The target is a MafI family immunity protein from Spirosomataceae.

Target sequence: MLQMIMNSLDTDIFDLIFKCSSLGLPEKDSNDARSYLENNERGLAFDTLLTQIYEYDILIDGDIYRQIEAIARELSINAEDYAFITKLIRPNTY

Starting minibinder: SEEEEEEKEKRKIKVALKRLIAHARRIGNEYPDLDEDEIYDSLDDEEAEEALDALKDAPFEDMEEILKEYDEDVRERLLEYLRERR

The two are predicted to dock like this:
């Protein structure tokens, strides 16, 4: 294997931050979340990310929502604590 | 709705409190000889000011409730810090 094995949870959270940044989350919020993750504050990074995409009404698709669900399970975060993000899920278009 | 705006506000308060605690912990880890009062005296940079700005109108009752998941010493010290800056 030519790559180092990475912690998959950290990789998933970095990927989520990248996706949210691509959708328009301000660079400051993305940098803050990334910094928390780099300082081993996974929960704070995740909470920051969800709070700020909600603050700016950043619409997400179902794949991103499933990624949020998976990360929340890994962090032992109850569904009731992130259910507010469902309001951001982009409706299907024809 | 008014309930959705209240939820947004409470989530921002929670994150801001967590930011202060995490920042204080980073200071204590970087400077292990500091006591707790010295750590919170050092909590005066731009990141701390941003968190304090997010908390400026937060009711102390709401902050106390959020901080119940933390040890009483952490909760009491942070609330003292916030009162000094309010």
């Amino acid at each position: 294997m030519l790559q180092m094995i990475m912690n998959s949870l950290d990789t998933d959270i970095f990927d989520l931050i990248f996706k949210c940044s691509s959708l328009g989350l301000p660079e400051k919020d993305s940098n803050d979340a990334r910094s928390y993750l780099e300082n081993n504050e996974r929960g704070l990074a995740f909470d920051t990310l969800l709070t700020q995409i909600y603050e700016y009404d950043i619409l997400i698709d179902g794949d991103i929502y499933r990624q949020i669900e998976a990360i929340a399970r890994e962090l032992s975060i109850n569904a009731e604590d992130y259910a507010f993000i469902t309001k951001l899920i982009r409706p299907n278009t024809y | 709705s008014e309930e959705e705006e209240e939820e947004k506000e409470k989530r921002k308060i929670k994150v801001a409190l967590k930011r202060l605690i995490a920042h204080a912990r980073r200071i204590g880890n970087e400077y292990p000889d500091l006591d707790e009062d010295e750590i919170y005296d050092s909590l005066d940079d731009e990141e701390a000011e941003e968190a304090l700005d997010a908390l400026k109108d937060a009711p102390f009752e709401d902050m106390e409730e959020i901080l119940k998941e933390y040890d009483e010493d952490v909760r009491e010290r942070l609330l003292e810090y916030l009162r000094e800056r309010r």

All structures and outcomes here are computed predictions about the binding interface, not measurements.

Problem: Do arginine in place of binder Lys8 and lysine in place of Arg26 weaken or strengthen binding?

Solution: They greatly strengthen predicted binding, so this design becomes the parent sequence, on which further replacements are made. In the binder's first helix, position 8 trades contacts with target Tyr54 and Asp57 for a salt bridge to target Glu55, while position 26 still rests against target Asn39. These contacts do not explain so large a gain.

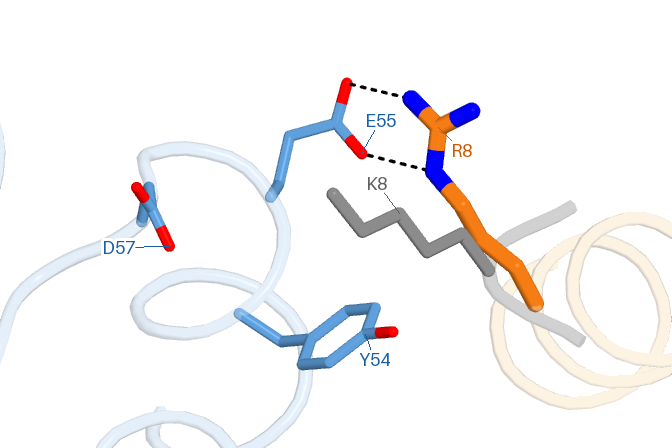
Arginine (orange) in place of binder Lys8 (gray), with target Tyr54, Glu55 and Asp57 (blue). In every panel, a dashed line is a polar contact in that particular model; the description keeps to bonds found in a majority of the models.

Problem: Do aspartate in place of binder Lys26 and glutamine in place of Glu50 hurt binding?

Solution: Yes, predicted binding suffers badly, and the parent sequence stays. The binder cannot be placed reliably, so any explanation is tentative. Third-helix Glu50 loses the charge that pairs with target Lys28, and Asp26 may repel target Glu41.

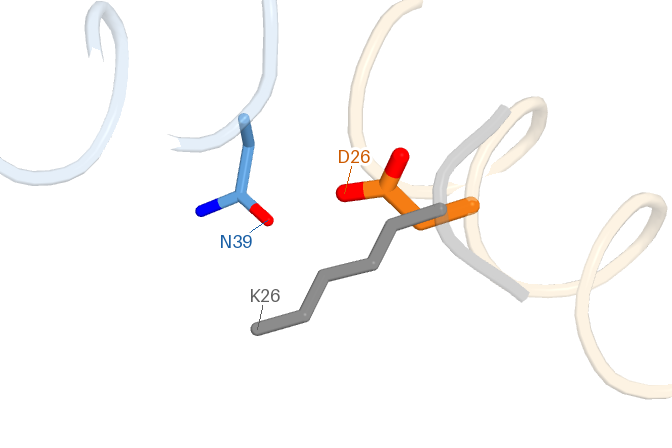
Aspartate in place of binder Lys26, with target Asn39.

Problem: Should we expect lysine in place of binder Arg8 and leucine in place of Val15 to boost binding?

Solution: Yes, a boost is predicted, and both carry forward. Midway along the first helix, valine touches only target Asp47, whereas the longer leucine also reaches Thr48 and Thr51. Binder Lys8 lies against target Tyr54 and Glu55, hydrogen-bonds to the latter's backbone and pairs with target Asp57. Either replacement could drive the gain.

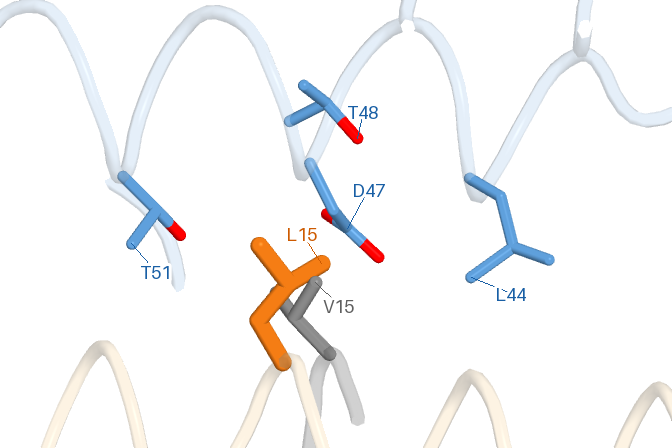
Leucine in place of binder Val15, with target Asp47, Thr48 and Thr51.

Problem: With leucine in place of binder Arg11 and lysine in place of Glu47, is binding stronger or weaker than the parent sequence's?

Solution: Much weaker, as modelled, so neither stays. Leucine preserves arginine's packing against target Tyr54 and Phe84. In the binder's third helix, however, Lys47 loses glutamate's hydrogen bond and packing with target Tyr36, and Glu50 parts from target Lys28, making that helix the likelier source of trouble.

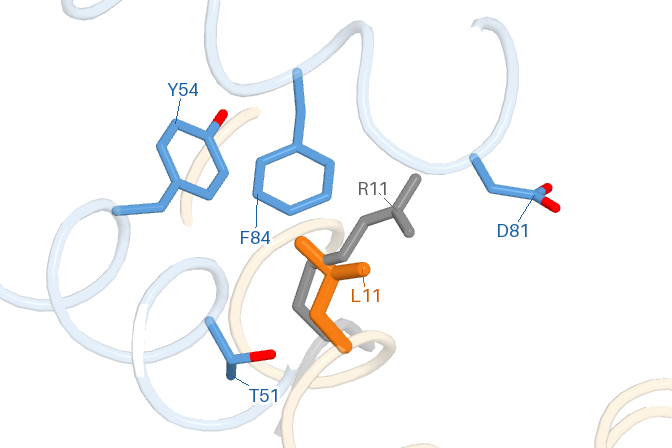
Leucine in place of binder Arg11, with target Tyr54 and Phe84.

Problem: Would you expect leucine in place of binder Glu7 and valine in place of Lys12 to help engage the target?

Solution: No, they are predicted to hinder engagement severely, and both are dropped. Position 7 loses target Tyr54, and the short, uncharged valine loses lysine's packing and salt bridge with target Glu55. Neither new side chain finds a steady partner.

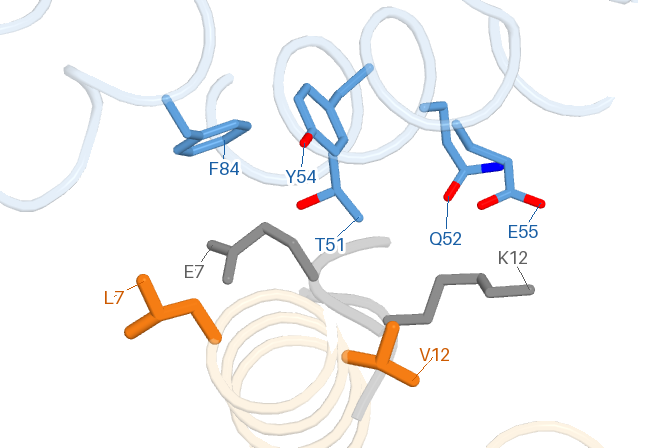
Leucine and valine in place of binder Glu7 and Lys12, with target Tyr54 and Glu55.

Problem: Do valine in place of binder Leu15 and glycine in place of Asp33 weaken or strengthen binding?

Solution: They sharply weaken computed binding, and the parent sequence stands. Valine keeps target Asp47 and Thr51 but misses Thr48, suggesting that leucine's reach matters. Binder position 33 lies in a loop with no steady target contact either way, though glycine's flexibility could also contribute.

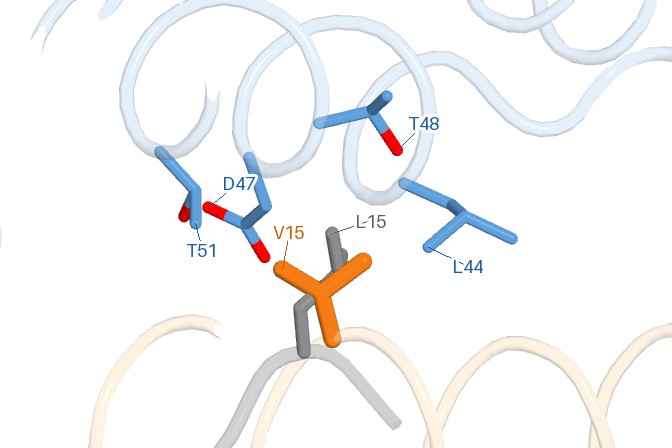
Valine in place of binder Leu15, with target Asp47, Thr48 and Thr51.

Problem: Do aspartate in place of binder Glu7 and alanine in place of Lys12 hurt binding?

Solution: Yes, a large loss is predicted, so neither is kept. Aspartate retains packing with target Tyr54 and adds a hydrogen bond to it. Alanine gives up target Glu55 and only grazes Thr51, while the binder's third helix loses bonds to target Tyr36 and Lys28. These losses probably outweigh the new bond.

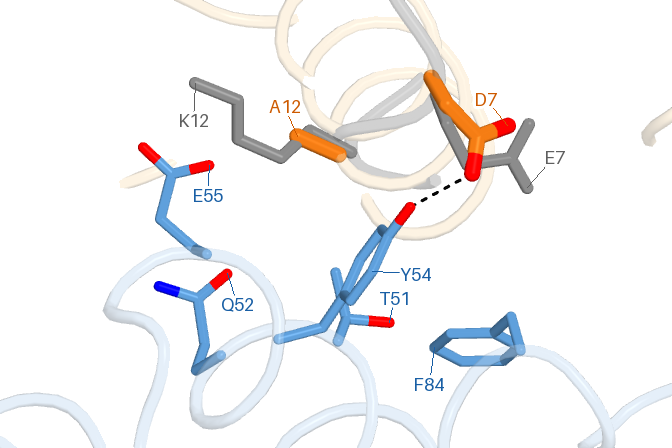
Aspartate and alanine in place of binder Glu7 and Lys12, with target Thr51, Tyr54 and Glu55.

Problem: Should we expect a boost from leucine in place of binder Glu7 and asparagine in place of Lys12?

Solution: No, expect a steep decline, which leaves the parent sequence unchanged. This time leucine holds on to target Tyr54. Asparagine hydrogen-bonds to target Glu55, but a short, neutral amide may be a poor substitute for lysine's charge and packing.

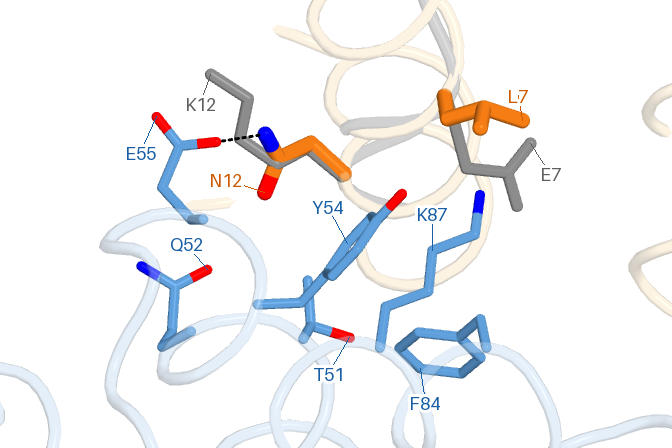
Leucine and asparagine in place of binder Glu7 and Lys12, with target Tyr54 and Glu55.

Problem: Is the design with tyrosine in place of binder Lys8 and threonine in place of Arg19 stronger or weaker than the parent sequence?

Solution: Its predicted binding is far weaker, and it is set aside. The binder shifts position. Tyrosine contacts target Thr51, Tyr54, Glu55 and Phe84 but forfeits the salt bridge to Asp57. Threonine loses arginine's hydrogen bonds to target Tyr36 and Thr48, plausibly for lack of reach.

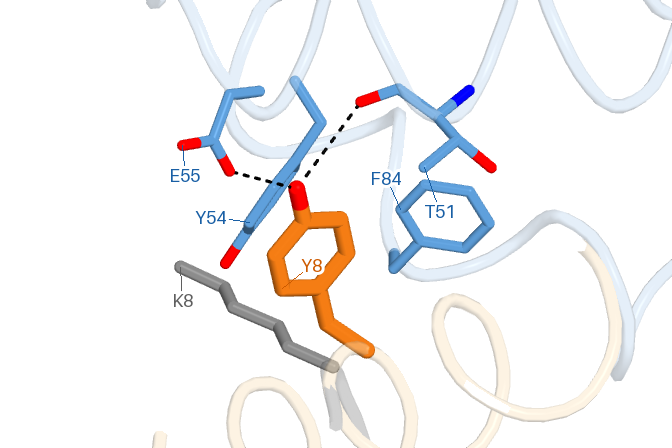
Tyrosine in place of binder Lys8, with the old binder overlaid on the new pose and target Thr51, Tyr54, Glu55 and Phe84.

Problem: Would you expect glutamine in place of binder Arg11 and glutamate in place of Asn29 to help engagement?

Solution: Yes, they are predicted to help, and both join the parent sequence. Glutamine keeps target Phe84 but releases Tyr54, while first-helix position 29 has no steady target partner before or after. The benefit may be indirect: binder Glu7 now reaches target Phe84, binder Arg25 pairs with target Glu41, and binder Lys26 hydrogen-bonds to the backbone of target Asn39.

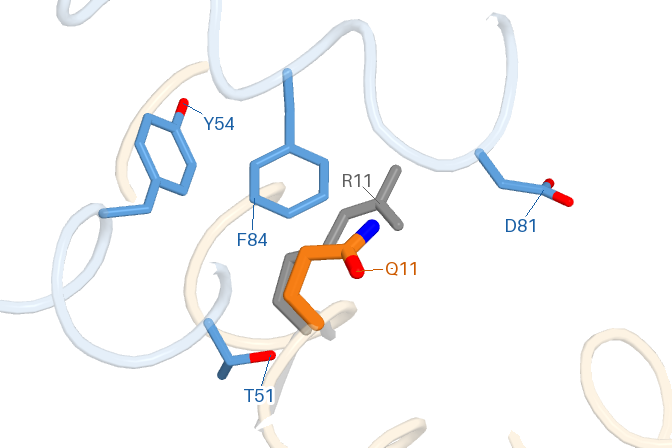
Glutamine in place of binder Arg11, with target Tyr54 and Phe84.

Problem: Does tryptophan in place of both binder Glu7 and Arg25 weaken or strengthen binding?

Solution: It greatly weakens predicted binding, so neither replacement stays. Position 7 keeps target Phe84 but loses Tyr54. Position 25 surrenders its salt bridge to target Glu41 and finds no other partner, suggesting that this acidic site prefers positive charge to bulk.

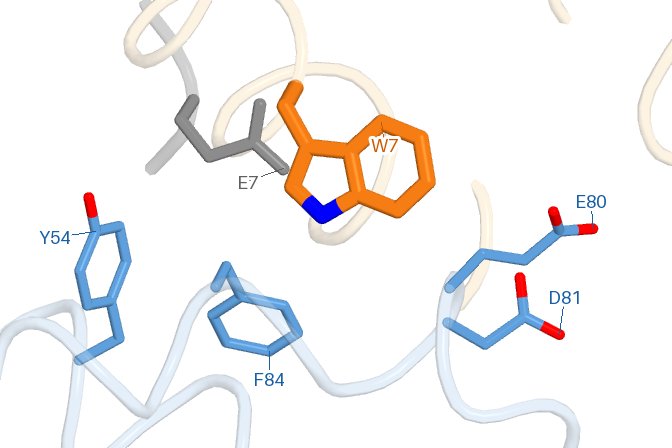
Tryptophan in place of binder Glu7, with target Tyr54 and Phe84.

Problem: Do valine in place of binder Lys8 and arginine in place of Lys12 hurt binding?

Solution: Yes, modelled binding falls steeply, and both are discarded. Valine still touches target Tyr54 and Glu55 but cannot supply lysine's hydrogen bond or its salt bridge to target Asp57. Arginine pairs with target Glu55 but no longer packs against it. Both losses may count.

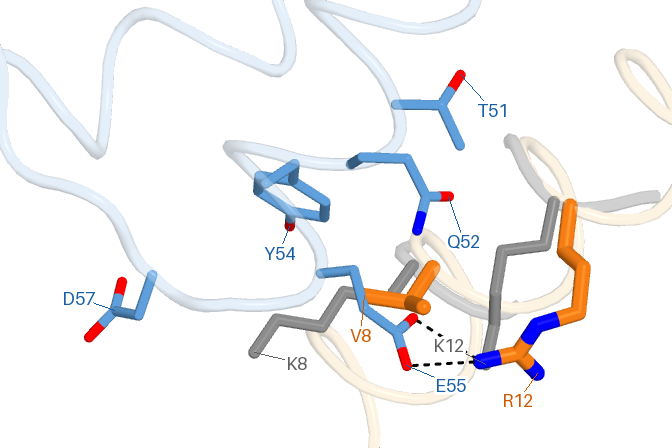
Valine and arginine in place of binder Lys8 and Lys12, with target Tyr54, Glu55 and Asp57.

Problem: Should we expect asparagine in place of binder Lys8 and arginine in place of Lys26 to boost binding?

Solution: No, expect a decline, so the parent sequence remains. Asparagine preserves the packing but loses the bonds to target Asp57 and the Glu55 backbone. Arginine, despite its positive charge, merely brushes target Glu41, losing lysine's salt bridge there and its hydrogen bond to target Asn39.

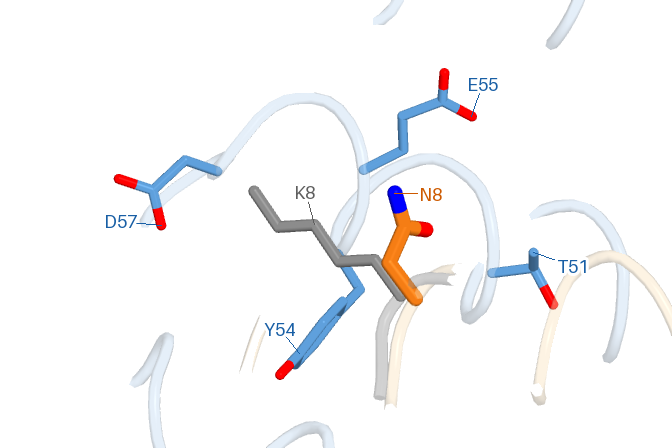
Asparagine in place of binder Lys8, with target Tyr54, Glu55 and Asp57.

Problem: With serine in place of binder Glu7 and leucine in place of Gln11, is binding stronger or weaker?

Solution: Neither; it is predicted to be about on par, and the parent sequence is retained. Serine loses target Phe84 and only skims Tyr54, but leucine covers both rings, perhaps compensating. This tolerance of binder Leu11 casts further suspicion on its earlier companion, Lys47.

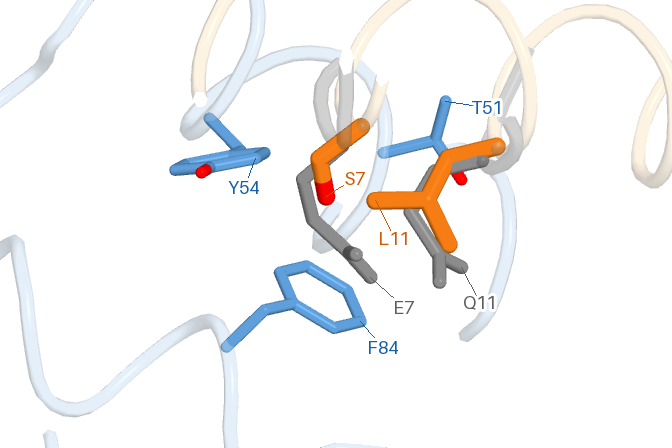
Serine and leucine in place of binder Glu7 and Gln11, with target Tyr54 and Phe84.

Problem: Would you expect phenylalanine in place of binder Leu15 and histidine in place of Arg19 to help engagement?

Solution: No, predicted engagement is far poorer, and neither is kept. Phenylalanine gains target Tyr36 and Leu44 but leaves Thr51. Histidine keeps arginine's hydrogen bond and packing with target Tyr36, yet binder Glu47 loses its own bond to that tyrosine. The new rings may crowd the site.

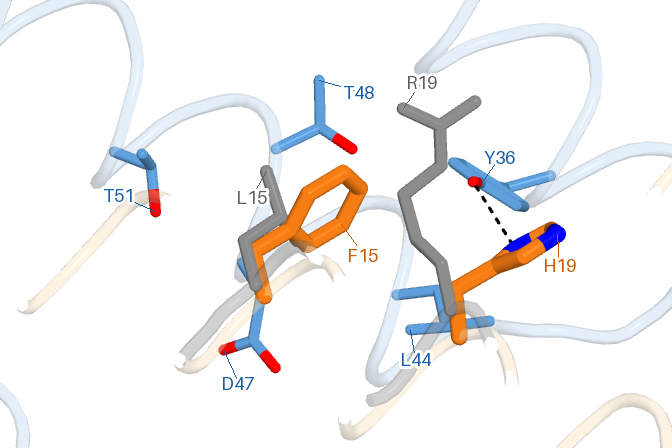
Phenylalanine and histidine in place of binder Leu15 and Arg19, with target Tyr36, Leu44 and Thr51.

Problem: Do leucine in place of binder Lys12 and isoleucine in place of Ala22 weaken or strengthen binding?

Solution: Neither; computed binding holds roughly steady, and the parent sequence stays. Leucine exchanges target Glu55 for packing against Thr51, while isoleucine settles against target Glu41 and Leu44, which alanine scarcely reaches. The added packing may offset the lost salt bridge.

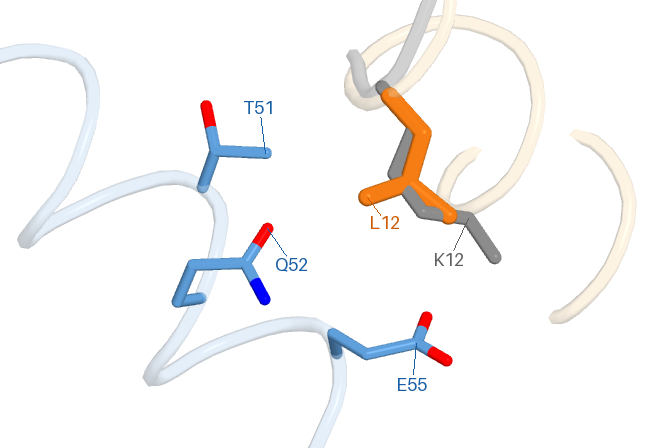
Leucine in place of binder Lys12, with target Thr51, Gln52 and Glu55.

The best design carries glutamine in place of Arg11, leucine in place of Val15, lysine in place of Arg26 and glutamate in place of Asn29. It is predicted to bind far better than the start, with a confidently modelled interface.

Final sequence: SEEEEEEKEKQKIKLALKRLIAHARKIGEEYPDLDEDEIYDSLDDEEAEEALDALKDAPFEDMEEILKEYDEDVRERLLEYLRERR

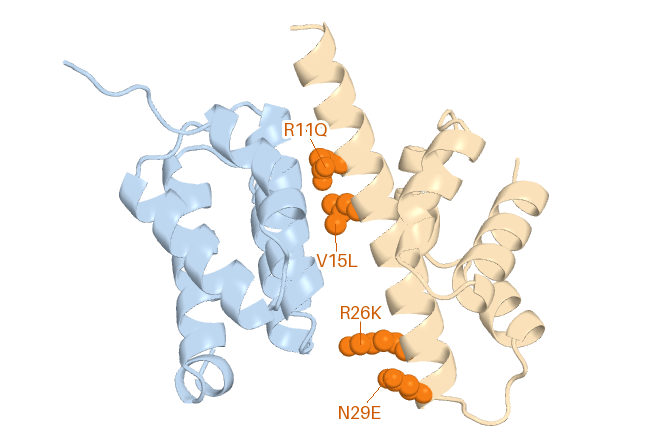
The final complex, with the target pale blue, the binder pale orange and side chains that differ from the start as orange spheres.

What, then, does this target want? Because replacements come in pairs, each position's preference is an inference. The predictions favor a first helix that presents long, positive side chains to the target's acids: binder Lys8, Lys12, Lys14 and Lys18 meet target Asp57, Glu55, Asp81 and Asp47, respectively, while binder Arg25 and Lys26 share target Glu41. Leucine is tolerated at position 12 alongside isoleucine at 22.

They also favor leucine at binder position 15, spanning target Asp47, Thr48 and Thr51, and side chains at 7 and 11 that together cover target Tyr54 and Phe84. Binder Arg19 and Glu47 supply hydrogen bonds to target Tyr36, and binder Glu50 pairs with target Lys28. The predictions argue against removing these third-helix acids, shortening Arg19, putting valine or phenylalanine at 15, or giving up a positive charge at 8, 12, 25 or 26 without an adequate substitute.